Minibinder variants against acyl-[acyl-carrier-protein]--UDP-N-acetylglucosamine O-acyltransferase

The starting design is a helical minibinder of 78 residues that has no reliably predicted placement on its target, the acyl-[acyl-carrier-protein]--UDP-N-acetylglucosamine O-acyltransferase of Silvanigrellales. All structures and binding effects here are computed, not measured.

Target sequence: MTLSSVQIHPTAIIEQGAEIDVGVEIGAYVIIGKHVKIGKNTRIHAHALINGHTFIGEENEVYSYAAVGNPPQDLKYKGEPTVLEIGTRNIIREFTTLQPGTVQGGGKTTIGNENLFMAYTHVAHDCTVGNQNILANGVQLAGHVTIHNMTVLGGLSAVHQFVHIGDMAMLAGGSLTVKDIPPYCMSEGGRAILRGLNMEGMRRRNISTEVRNAIKNAYKIFFYQGHPTTEAALEAIGSLMSFPEVEKFAHFIRDSKRGVAHPHTFHSKLSSLE

Starting binder sequence: EEPTDEDDIFDEMFRLMSELASLAEELLERHGGHLSRYHLRHLRRADRIFMDALDHNTYILPVLRRFRRAVEAVRALL

Each variant is made from, and compared with, the parent, meaning the best design so far. Mutations are always in the binder, and residues numbered above 78 belong to the target.

1. Q: Phenylalanine 50, in the binder's second helix, has no assignable contacts while the parent's placement is uncertain. What follows from mutating it to arginine? A: Predicted affinity is lower, and the parent stays. The variant has no dependable placement either, so contacts cannot explain the cost of trading an aromatic ring for a positive charge.

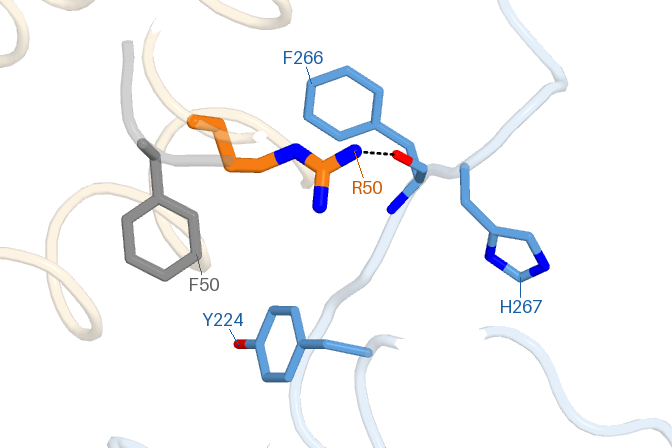
Phenylalanine 50 (old side chain, gray) to arginine (new side chain, orange), with target Tyr224, Phe266 and His267 in blue. Here and below, any dashes link polar atoms that lie close in one sampled model; the text follows the consensus of the predictions, so the two can differ.

2. Q: Leucine 28, in the first helix, likewise has no clear partners. How does changing it to isoleucine fare? A: Predicted affinity is about the same, so leucine remains. The binding position is still unresolved, and the similar size and hydrophobicity of these side chains may be why little changes.

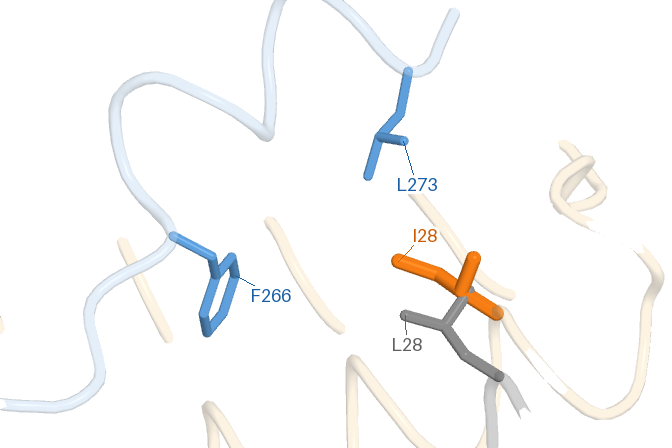
Leucine 28 to isoleucine, with target Phe266 and Leu273.

3. Q: What comes of pairing aspartate 11 to lysine with alanine 24 to lysine, both at first-helix sites whose contacts are unknown? A: The pair gives lower predicted affinity and is dropped. The helix becomes more positive, but there is no trustworthy interface to interpret, and neither mutation can be blamed alone.

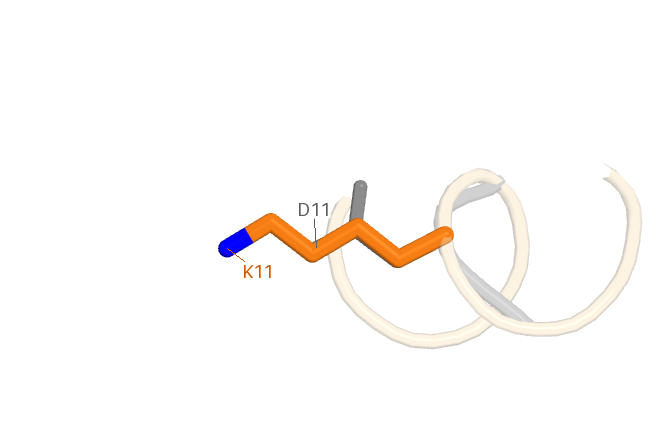
Aspartate 11 to lysine, with the old binder laid onto the new pose and no target residue near enough to draw.

4. Q: Serine 18 is another first-helix residue without defined contacts. What happens when it becomes asparagine? A: Predicted affinity is higher, and this variant becomes the parent. The binder now has a credible placement, in which Asn18 rests against target Arg195 and hydrogen bonds to its backbone. The amide probably reaches this target strand more easily than serine's short hydroxyl side chain.

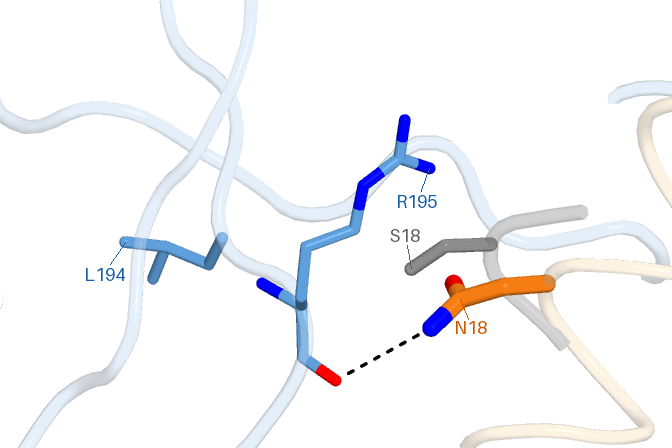
Serine 18 to asparagine, with target Leu194 and Arg195.

5. Q: In this parent, leucine 28 lies against target Leu273, in a helix. What does mutating it to methionine do? A: Predicted affinity is essentially unchanged, and leucine is kept. Met28 meets the same Leu273. Together with the isoleucine result, this suggests that the site tolerates several hydrophobic shapes.

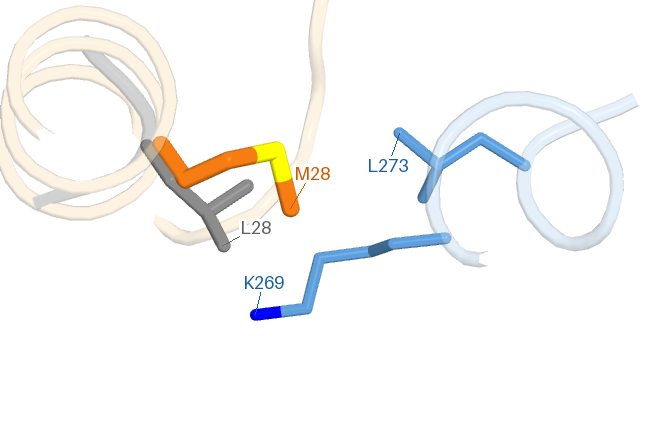
Leucine 28 to methionine, with target Lys269 and Leu273.

6. Q: Binder Asn18 bonds to the backbone of target Arg195, while Asn57, in a binder loop, hydrogen bonds to target Asn217 and Lys220. What is the effect of asparagine 18 to serine plus asparagine 57 to aspartate? A: The variant has lower predicted affinity and is set aside. Its placement is uncertain again. Undoing the earlier gain at position 18 could account for this, so the effect of Asp57 itself stays unknown.

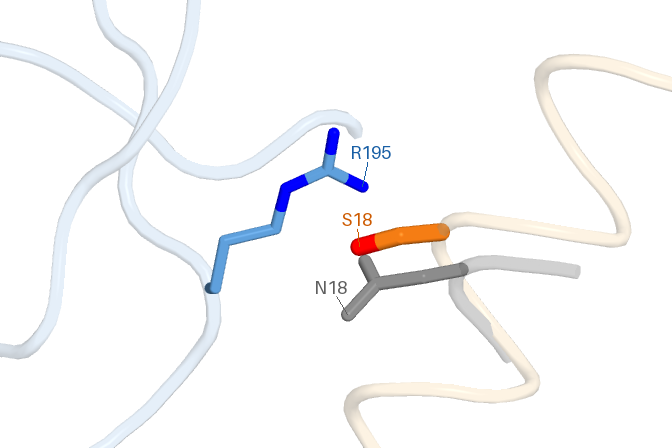
Asparagine 18 to serine, with target Arg195.

7. Q: What if asparagine 18, with its hydrogen bond to the target's Arg195 backbone, changes to glutamate? A: Predicted affinity is lower, so Asn18 stays. No reliable contacts emerge for Glu18. An acid might seem suited to a neighboring arginine, but glutamate is longer and its charged side chain cannot donate a hydrogen bond. Matching the backbone appears to matter more here than matching charge.

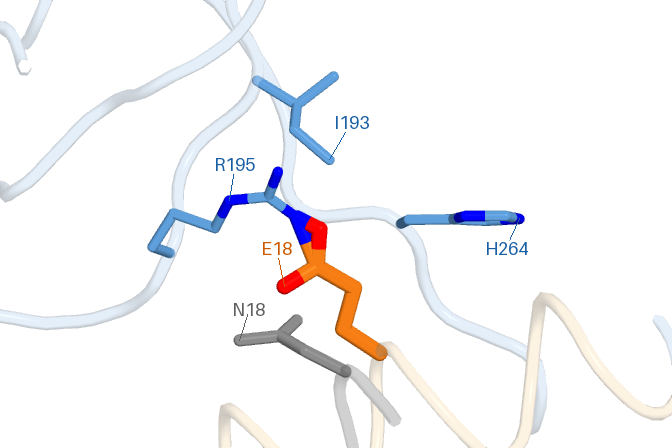
Asparagine 18 to glutamate, with target Ile193, Arg195 and His264.

8. Q: Aspartate 7, early in the first helix, touches target Met199 and forms salt bridges with Arg212 and Lys216. How does its mutation to asparagine turn out? A: It leaves predicted affinity lower and is not kept. The binder can no longer be placed with confidence. Because asparagine preserves the approximate shape, the missing negative charge is the likely cause.

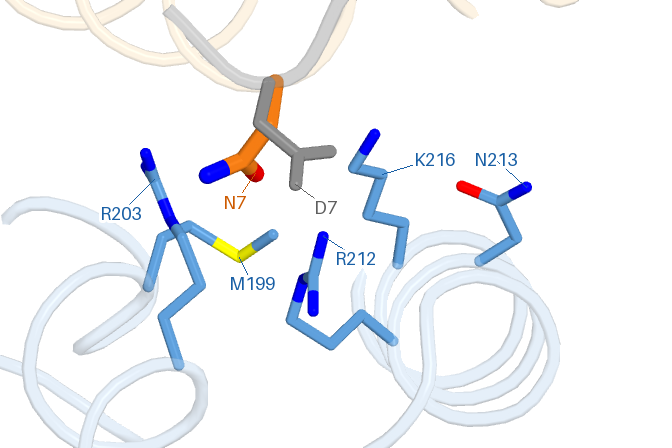
Aspartate 7 to asparagine, with the variant laid onto the parent's pose beside target Met199, Arg203, Arg212 and Lys216.

9. Q: In the second helix, Asp47 contacts target Phe266, His267 and Leu270 and hydrogen bonds to His267, which binder Met51 also touches. What do aspartate 47 to glutamate and methionine 51 to glutamine do together? A: Predicted affinity comes out lower, and the parent stands. The variant lacks a well-defined interface. A longer acid may spoil the hydrogen bond geometry, or polar glutamine may fit less well than methionine, but the effects cannot be separated.

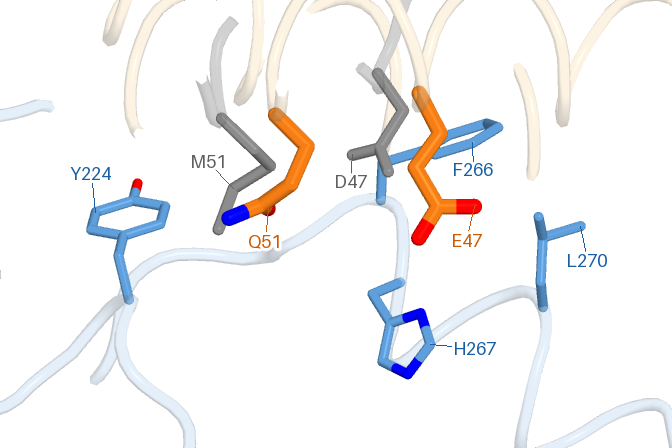
Aspartate 47 to glutamate and methionine 51 to glutamine, with target Tyr224, Phe266, His267 and Leu270.

10. Q: Leucine 43, in the second helix, leans on the target's loop residue Phe266. What results from changing it to glycine? A: Predicted affinity is much lower, and leucine is retained. The binding position becomes unclear. Glycine removes the hydrophobic side chain and tends to destabilize helices, so both the contact and the binder's fold may suffer.

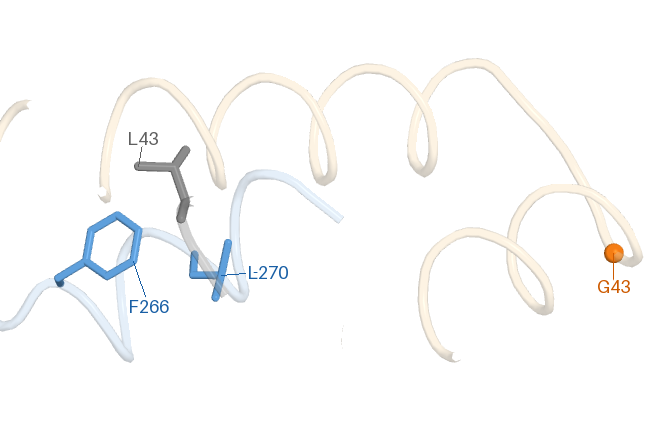
Leucine 43 to glycine, with the variant laid onto the parent's pose beside target Phe266 and Leu270.

11. Q: Phe14 in the first helix sits against target Tyr219 and Tyr224, and Arg44 in the second against target Leu270. How does phenylalanine 14 to arginine with arginine 44 to glycine compare? A: This variant has much lower predicted affinity and is discarded. Its contacts cannot be assigned. Burying a charge beside the tyrosines could be costly, as could a glycine within a helix, and neither is tested alone.

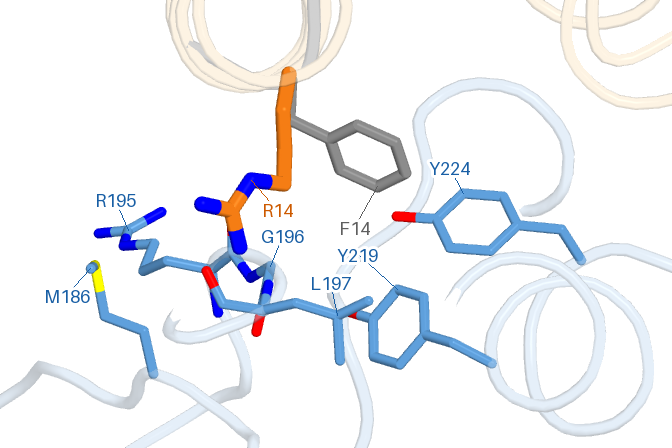
Phenylalanine 14 to arginine, with the variant laid onto the parent's pose near target Gly196, Leu197, Tyr219 and Tyr224.

12. Q: Aspartate 11, in the first helix, touches target Met199. What happens when it is mutated to asparagine? A: Predicted affinity is higher, making this the new parent. Asn11 hydrogen bonds to the backbone of target Leu197, plausibly because an amide offers a donor that aspartate lacks. Binder Asn18 also shifts its backbone bonding from target Arg195 to Leu194 and His264. Meanwhile, binder Asp47 loses contact with Phe266, and Asn57 loses its bond to Asn217.

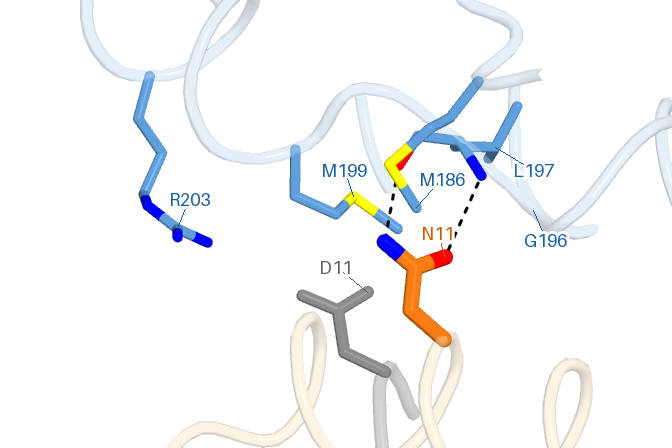
Aspartate 11 to asparagine, with target Gly196, Leu197, Met199 and Arg203.

13. Q: Phenylalanine 14 still lies against target Tyr219 and Tyr224. What does changing it to methionine bring? A: Predicted affinity is much higher, and the mutation is carried forward. Met14 keeps the tyrosine contacts and adds target Gly196, which binder Asn11 now touches too. A flexible, uncharged side chain probably fits between the target's strand and helix better than a rigid ring.

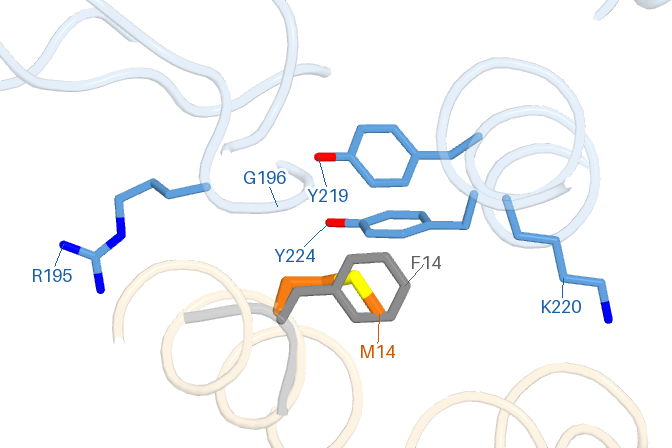
Phenylalanine 14 to methionine, with target Gly196, Tyr219 and Tyr224.

14. Q: Leu20 in the first helix contacts target Phe266, and Met51 in the second contacts target His267. What follows from leucine 20 to phenylalanine with methionine 51 to tyrosine? A: The pair yields higher predicted affinity, and both are kept. Tyr51 reaches target Tyr224 as well as His267, whereas Phe20 only grazes Phe266. Target Phe266 exchanges binder Met17 and Leu43 for Glu25 and Leu28, and Leu28 also meets target Lys269. The tyrosine's broad ring or this rearrangement may help, but neither mutation can take sole credit.

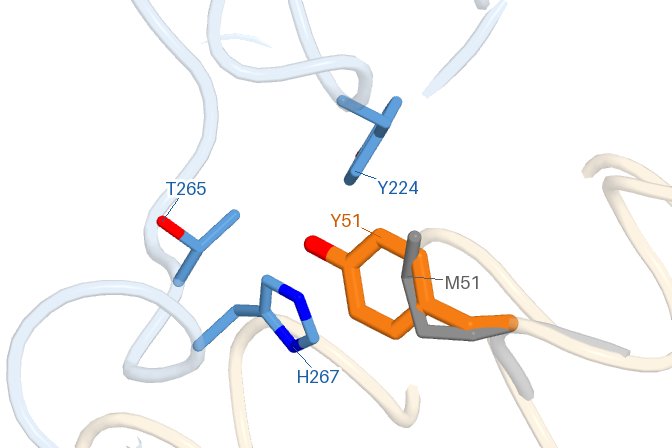
Methionine 51 to tyrosine, with target Tyr224, Thr265 and His267.

This last variant is the best overall, with a confidently modelled interface and much higher predicted affinity than the start. It carries serine 18 to asparagine, aspartate 11 to asparagine, phenylalanine 14 to methionine, leucine 20 to phenylalanine and methionine 51 to tyrosine.

Final binder sequence: EEPTDEDDIFNEMMRLMNEFASLAEELLERHGGHLSRYHLRHLRRADRIFYDALDHNTYILPVLRRFRRAVEAVRALL

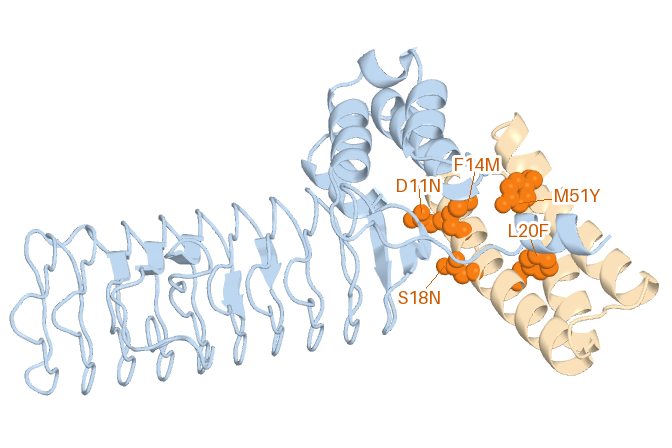
The whole final complex, with the target pale blue, the binder pale orange and side chains that differ from the start as orange spheres.

For this target, the predictions favor a first helix that combines charge, backbone hydrogen bonding and a flexible hydrophobic group. An acid at binder position 7 pairs with target Arg203, Arg212 and Lys216, and binder Asp5 and Asp8 also engage Arg203. Asparagines at 11 and 18 bond to the target backbone at Leu197, Leu194 and His264. Between them, methionine at 14 fits against target Gly196, Tyr219 and Tyr224.

On the second helix, the predictions favor keeping Leu43 beside target Leu270, Asp47 bonded to His267, and Phe50 against Tyr224. Tyrosine at 51 also looks suitable, though it is tested only alongside Phe20. Position 28, on the first helix, appears tolerant of similar hydrophobic residues.

The predictions argue against neutralizing position 7, placing serine or glutamate at 18, putting arginine at 50, or introducing glycine at 43. Lysines at 11 and 24, arginine at 14, glycine at 44, glutamate at 47 and glutamine at 51 also call for caution, although that evidence comes only from paired mutations.